Target, the small subunit of bacterial exodeoxyribonuclease 7: MSKTKSFEVAIKELEQVVTQLESDELALERSIELFDQGTKLSQICAEQLEEAQKKIDSLIEKLSVEKQPEA

Starting binder, a 123-residue nanobody: QVQLVESGGGLVQAGGSLRLSCAASGRASDIAIFAWFRQAPGKEREFVAAVSGSGRTNYADSVKGRFTISRDNAKNTVFLQMNSLKPEDTAVYYCAATFIDLLTTYADTYKYWGQGTQVTVSS

Predicted structure:
């Protein structure tokens, strides 16, 4: 069981990757590695937003179930 | 491509000291953060300490005041001085590295890992 990175942490790491990619004098190979890490961080952020949306949708569903369908 | 090799592990009495070393090779000259993690049997790998190229550090609460991380940028080498060792410090210690310049405690931020060195602290 490993520690799951929070959305806020992943966003801060992605911001740092972008800042480093914008710097001058970056070797091509290092830029590729940073870009790869940035892509993975972007995927983590997208997955966590999707999970948050699913939780919101589930909560909304629970509220709707308390209503009579034949009102 | 970066390769990390740890050394300096061993058996030590409680209260004793050890110094771990980790040598980075390959395209190691601009590693932003070196870190140490450890994993005891049956436990998750946990953060121990990290150091930036400028010498800024971050430590897990359980090791603050006892462990000191440092690095030699010219040799791409990172060290962990472990003092006042306790049996609970027994673990495999892993060197880790990332090009992301943040002193993070999250293992998945670190792209490169060593094979680990065993530290055993007897009571």
């Amino acid at each position: 069981m490993s520690k799951t990175k929070s959305f806020e942490v992943a966003i801060k790491e992605l911001e740092q990757v972008v800042t480093q990619l914008e710097s001058d004098e970056l070797a091509l190979e290092r830029s590729i590695e940073l870009f790869d890490q940035g892509t993975k961080l972007s995927q983590i952020c997208a997955e966590q937003l999707e999970e948050a949306q699913k939780k919101i949708d589930s909560l909304i569903e629970k509220l709707s179930v308390e209503k009579q369908p034949e009102a | 491509q970066v390769q990390l090799v740890e050394s300096g592990g061993g058996l030590v009495q409680a209260g004793g000291s050890l110094r771990l070393s980790c040598a980075a090779s390959g395209r190691a000259s601009d590693i932003a953060i070196f870190a140490w993690f450890r994993q005891a049997p049956g436990k998750e790998r946990e953060f121990v300490a990290a150091v930036s190229g400028s010498g800024r550090t971050n430590y897990a609460d359980s090791v603050k005041g006892r462990f000191t991380i440092s690095r030699d940028n010219a040799k791409n080498t990172v060290f962990l001085q472990m003092n006042s060792l306790k049996p609970e410090d027994t673990a495999v210690y892993y060197c880790a590295a990332t090009f992301i310049d943040l002193l993070t405690t999250y293992a998945d931020t670190y792209k490169y890992w060593g094979q680990g060195t065993q530290v055993t602290v007897s009571s």

The site covered the target's N-terminal loop and two helical stretches, V9 to Q20 and E29 to I44. Residues are numbered sequentially along each chain, without an antibody numbering scheme. All structures and binding outcomes described here were computed, and none was measured.

The starting binder met the target mainly through CDR3. Its F99 lay against target R30, E33 and L34, its I100 against Q16, V17 and Q37, and its L102 against K12, E13 and Q16. Further along, binder Y106 covered target K5 and V9, D108 paired with K5, and T104, T109 and Y112 supplied hydrogen bonds. In CDR1, R27 and D30 formed salt bridges with target E29 and R30, respectively. Each round changed the running best, initially this design.

In round 1, when F99→Y, T105→D, K111→Y and Y112→F were introduced, the predicted complex was tighter. Y99 kept the phenylalanine's packing and added a hydrogen bond to target E33, while F112 lost its hydrogen bond to that glutamate but rested against it. D105 formed a salt bridge with target K3, where threonine had made no lasting contact. K111 had only grazed target E33, D36 and Q37, whereas Y111 lay across them and hydrogen-bonded to D36. No single change could be credited, and all four were carried forward.

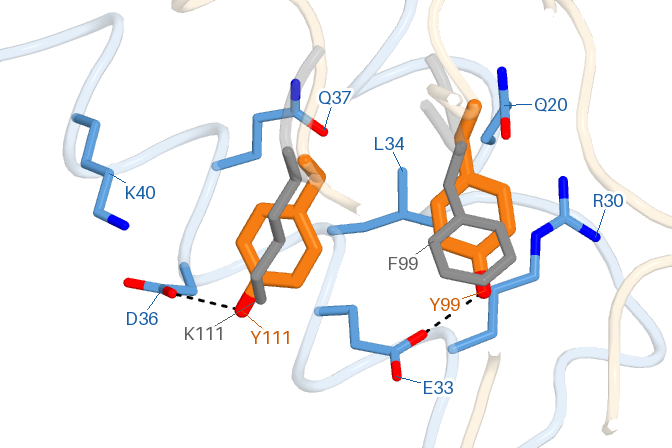
F99→Y and K111→Y with target R30, E33, L34, D36 and Q37, showing old side chains in gray, new ones in orange and target residues in blue. In every panel, a dashed line is a polar contact in that particular model; some don't hold up in repeat predictions, and the text doesn't count them.

In round 2, T104→H was favorable for predicted binding. In the running best, threonine scarcely reached target E13. Histidine packed against it and formed a hydrogen bond, and binder L102 regained a contact with target Q16 lost in round 1. The longer side chain probably brought a donor within better reach of the carboxylate. H104 was kept.

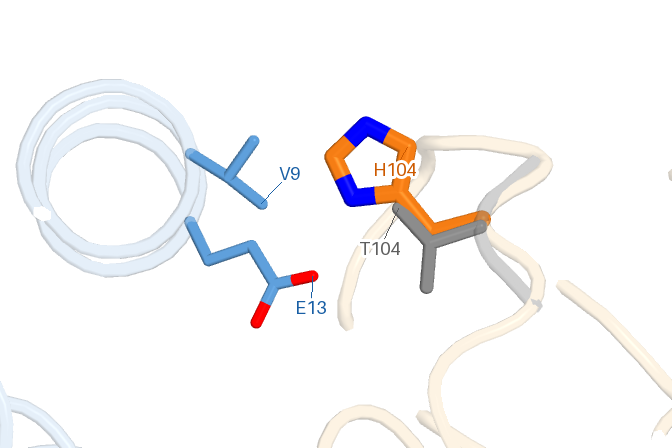
T104→H beside target V9 and E13.

In round 3, the computed binding call for G53→R, L102→T and A107→D was essentially no change. Binder positions 53 and 107 made no stable target contact before or after. T102 gave up most of the leucine's packing on target K12, E13 and Q16, and binder R27 shifted from target E29 and R30 toward A27. Those lost contacts seemed dispensable in this setting. The round 2 design remained the running best.

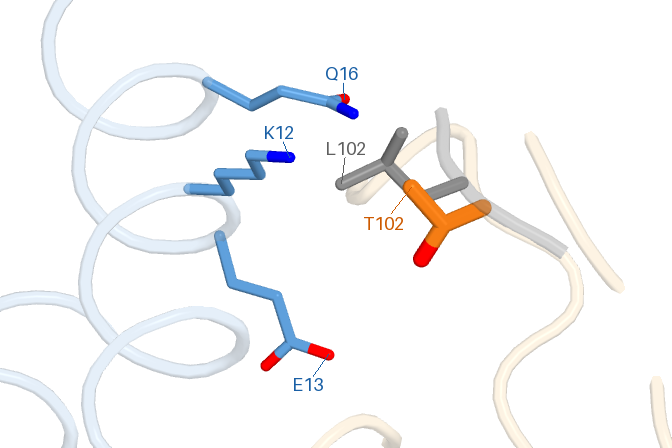
L102→T beside target K12, E13 and Q16.

In round 4, T98→F appeared to leave the modelled binder far worse at binding the target. Threonine had only brushed target Q37, and the variant could not be placed reliably, so no new contacts explained the loss. The bulky ring may have lacked room among its neighbors in this design. The change was not kept.

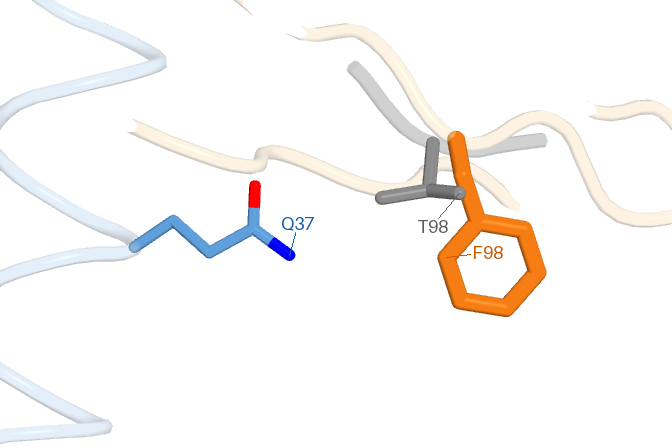
T98→F near target Q37, with the variant laid onto the earlier design's pose.

In round 5, predicted engagement of the target by the L103→P, H104→S, D105→T and F112→Y variant waned sharply. S104 lost the hydrogen bond to target E13, T105 lost the salt bridge with target K3, and binder R27 shed contacts. Y112 recovered its hydrogen bond to target E33, apparently without compensating. Position 103 stayed off the target, although proline could have altered the loop's shape. The set was discarded.

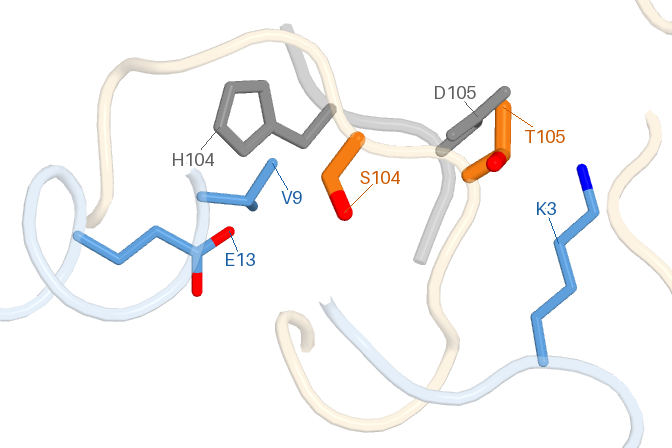
H104→S and D105→T with target K3, V9 and E13.

In round 6, when D101→N was introduced, the modelled complex was about as tight as before. Both residues hydrogen-bonded to target Q16 through the backbone, which may be why removing the charge mattered little. Binder R27 lost its packing on target E29 and R30 and its salt bridge with E33 at no evident cost. The running best was unchanged.

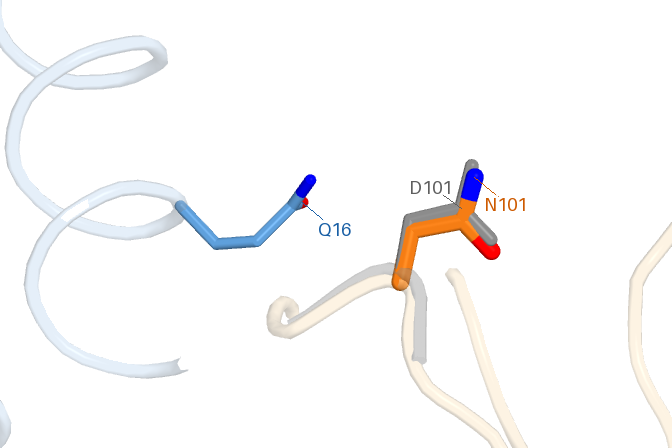
D101→N beside target Q16.

In round 7, the combination of R27→W, D101→H and T109→N was strongly unfavorable for predicted binding. R27 had formed salt bridges with target E29 and E33, which tryptophan cannot make, and T109 had hydrogen-bonded to target K5, E13 and Q37. Disturbing either position could have contributed, as could H101, but no dependable structure emerged to distinguish them. None was retained.

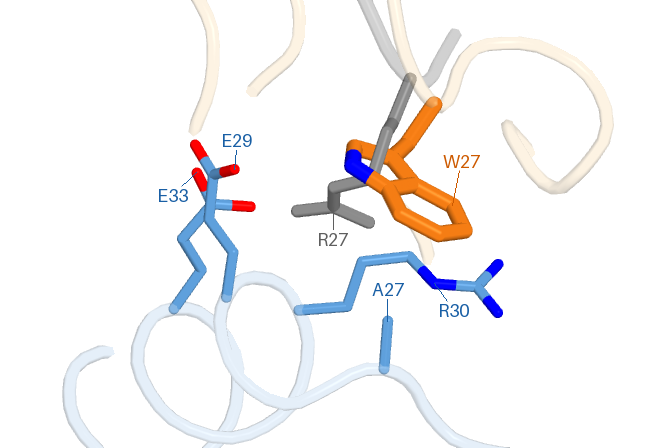
R27→W with target A27, E29, R30 and E33.

In round 8, the computed call for R27→A, D30→Y, H104→M and D108→M was a large loss. The changes removed the charges that had paired with target E29, E33, R30 and K5, along with the histidine's hydrogen bond to E13. The variant's placement was uncertain, so lost charge complementarity was only a plausible cause. The round 2 design stood.

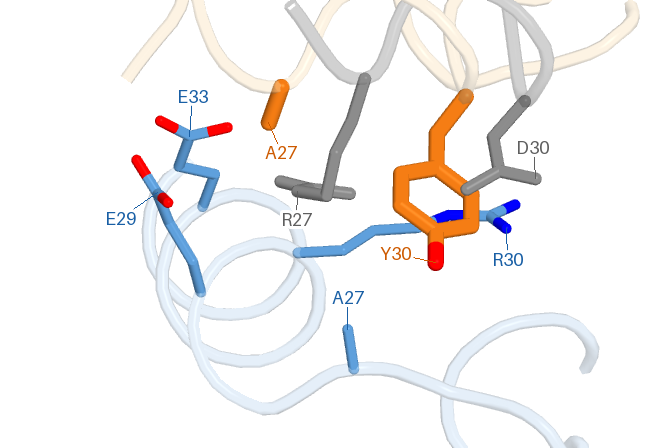
R27→A and D30→Y with target A27, E29, R30 and E33.

In round 9, I33→T, T98→F and D101→N together appeared to leave the modelled binder better at binding the target. F98 now packed against target L34 and Q37, while N101 only skimmed Q16. Binder H104 gained contact with target V9 and D108 gained a backbone hydrogen bond to Q37, although R27 lost the same contacts as in round 6.

Alone, T98→F had been very harmful and D101→N neutral, so the result depended on the combination. Binder position 33 had no stable target contact, but its smaller threonine may have made room for the ring within the nanobody. That remained an inference, because I33→T was not tested alone. This variant became the running best.

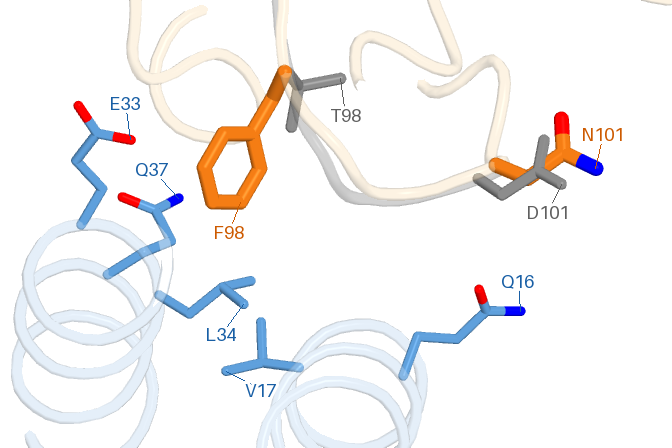
T98→F and D101→N with target Q16, V17, E33, L34 and Q37.

In round 10, predicted engagement by the Y111→W variant fell steeply. Tyrosine had covered target E33, D36 and Q37 and hydrogen-bonded to D36. Tryptophan is larger and lacks the hydroxyl, suggesting that an aromatic ring alone was insufficient here, though its own contacts could not be determined. Y111 was retained.

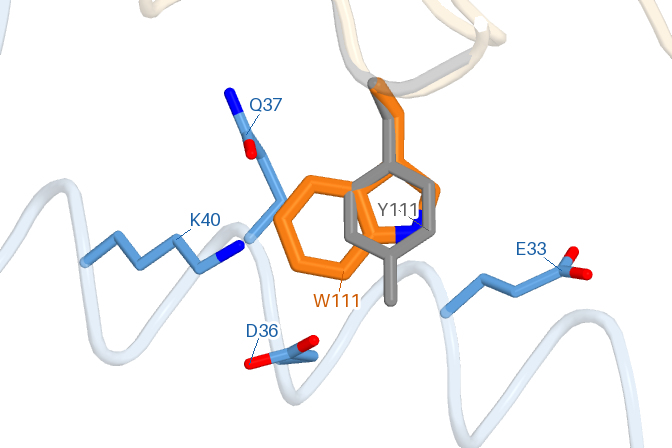
Y111→W superimposed on the earlier pose, with target E33, D36, Q37 and K40.

In round 11, when N101→W, L102→K and Y111→H were introduced, the predicted complex was much weaker. No trustworthy arrangement was found. In the old pose, histidine might have fallen short of target D36, lysine would have sat near the like-charged target K12, and tryptophan would have added bulk near Q16. These possibilities could not be separated, and the set was dropped.

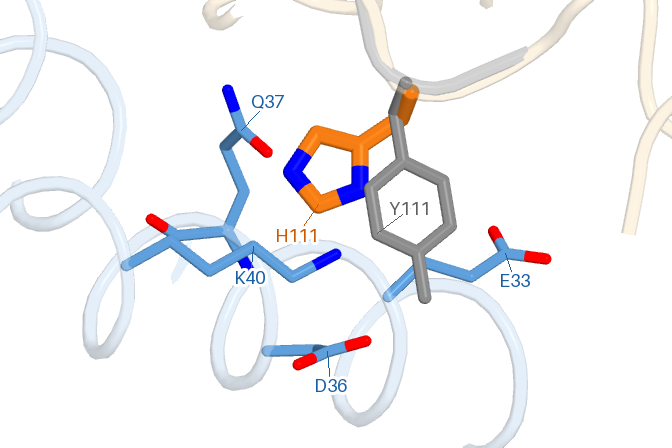
Y111→H overlaid on the earlier pose, with target E33, D36, Q37 and K40.

In round 12, I100→H, H104→L and Y106→Q were together highly unfavorable for modelled binding. I100 had packed against target Q16 and V17, H104 had hydrogen-bonded to E13, and Y106 had spread over K3, T4, K5 and V9. The variant had no well-defined pose, but making the packing residues more polar while removing the donor at 104 probably mismatched this surface. It was not adopted.

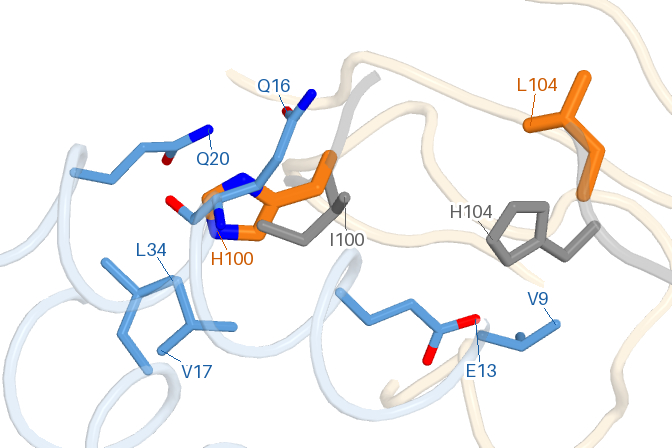
I100→H and H104→L laid onto the earlier pose, with target V9, E13, Q16 and V17.

In round 13, the predicted binding call for L102→F was no appreciable change. Phenylalanine lay against target K12, E13 and Q16, as leucine had, and binder N101 recovered its backbone hydrogen bond to Q16. Together with round 3, this suggested that these flexible polar target residues tolerated different sizes at position 102 without rewarding bulk. Leucine stayed.

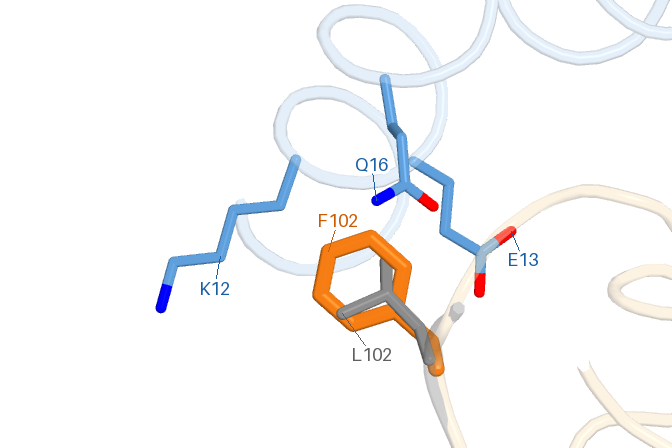
L102→F beside target K12, E13 and Q16.

In round 14, F98→Y, N101→A, H104→Y and F112→R appeared, in the model, to leave the binder far worse at binding. F98 had rested on target L34 and Q37, H104 on V9 and E13, and F112 on E33. A hydroxyl near the nonpolar L34 or a larger ring near E13 may have fitted poorly, but the structure was too uncertain to assign a cause. The round 9 design stood.

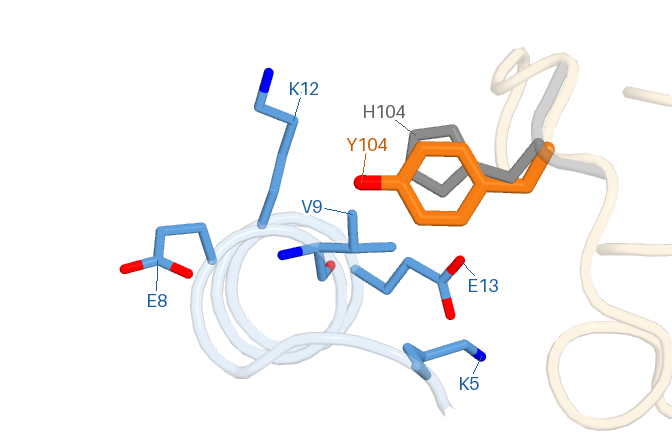
H104→Y superimposed on the earlier pose, with target K5, E8, V9, K12 and E13.

In round 15, computed engagement of the target by the Y99→V variant waned greatly. Tyrosine had spanned target R30, E33 and L34, hydrogen-bonding to E33 and, through the backbone, to Q20. The variant could not be positioned with confidence, but short, branched valine presumably could not cover the same surface, and it had no hydroxyl to offer E33. Y99 was kept.

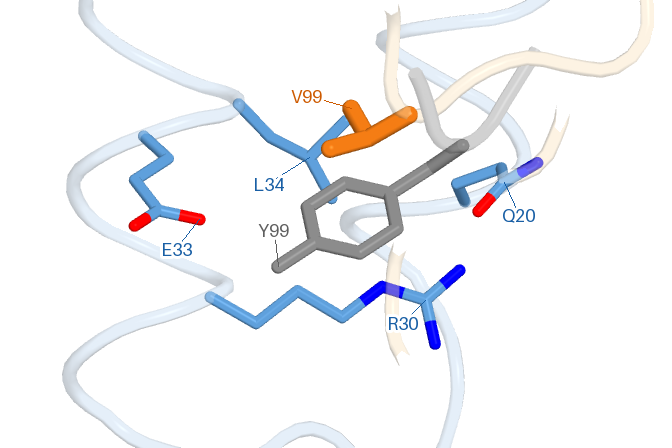
Y99→V with target Q20, R30, E33 and L34.

In round 16, when I100→D was introduced, the predicted complex was weaker. Isoleucine had packed against target Q16 and V17, whereas aspartate only grazed Q16 and Q20. Binder F98 picked up contact with V17, but L102 lost target K12 and R27 lost its salt bridge with target E29. A carboxylate probably suited the nonpolar surface of V17 poorly. The change was rejected.

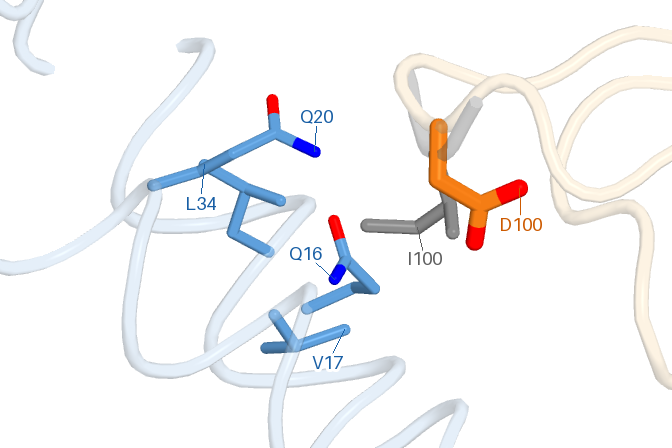
I100→D with target Q16, V17, Q20 and L34.

In round 17, R27→I, D105→Y and D108→M were jointly very unfavorable for predicted binding. The original residues had formed salt bridges with target E29, K3 and K5, respectively, and every replacement was uncharged. As in round 8, this pointed to charge pairing, although no reliable complex was available to confirm it. The running best was unchanged.

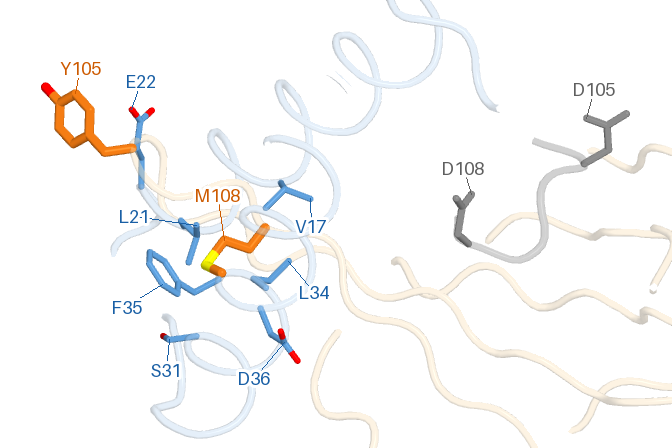
D105→Y and D108→M overlaid on the earlier pose, with target V17, L21, E22, S31, L34, F35 and D36 drawn.

In round 18, the computed call for Y99→Q, I100→L, L102→Y and D108→Q was a large loss. The changes removed the ring lying on target R30, E33 and L34 and the charge paired with K5, and they reshaped the packing near Q16. The new contacts were unresolved, but round 15 suggested that losing Y99 might have been enough. The variant was set aside.

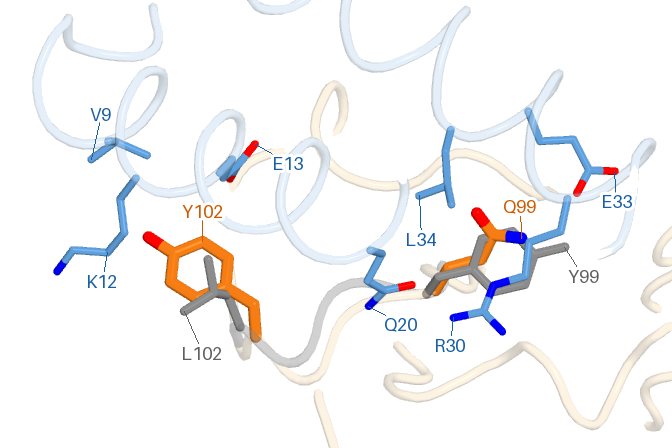
Y99→Q and L102→Y laid onto the earlier pose, with target K12, E13, Q20, R30, E33 and L34.

The best design overall came from round 9 and carried I33→T, T98→F, F99→Y, D101→N, T104→H, T105→D, K111→Y and Y112→F. It was predicted to bind far better than the starting design, with moderate confidence in its modelled interface.

Final binder: QVQLVESGGGLVQAGGSLRLSCAASGRASDIATFAWFRQAPGKEREFVAAVSGSGRTNYADSVKGRFTISRDNAKNTVFLQMNSLKPEDTAVYYCAAFYINLLHDYADTYYFWGQGTQVTVSS

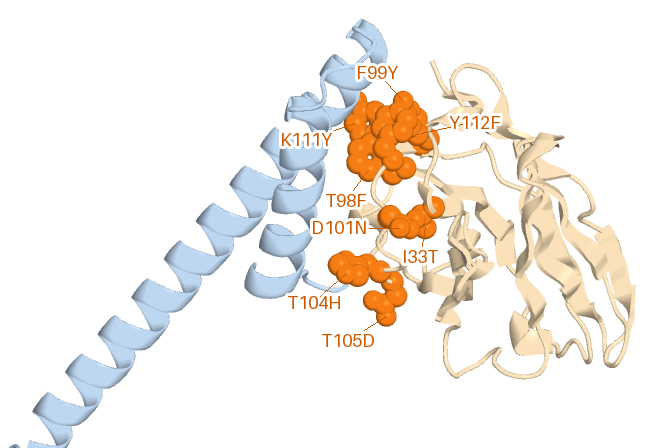
The whole final complex, with the target in pale blue, the binder in pale orange and side chains that differ from the start as orange spheres.

Against this target, the predictions favored a CDR3 that combined aromatic packing with hydrogen bonds to acidic helix residues. Binder Y99 served target E33, Y111 served D36 and H104 served E13, and each choice was supported by a single change. Position 100 did better with nonpolar isoleucine than with aspartate beside target V17. F98 against target L34 and Q37 was favored only in the company of binder T33 and N101. Binder Y106, T109 and F112 added further contacts, although their separate contributions were not isolated.

Around this core, the predictions favored complementary charges, with binder D105 and D108 facing target K3 and K5, and binder R27 and D30 facing target E29 and R30. That evidence came from grouped changes, and some R27 contacts were lost without penalty. Position 101 accepted aspartate or asparagine, and position 102 accepted leucine, phenylalanine or, in combination, threonine. The predictions argued against shrinking Y99, placing tryptophan at 111, putting an acid at 100, removing several salt bridges at once, or adding a ring at 98 without the accompanying changes.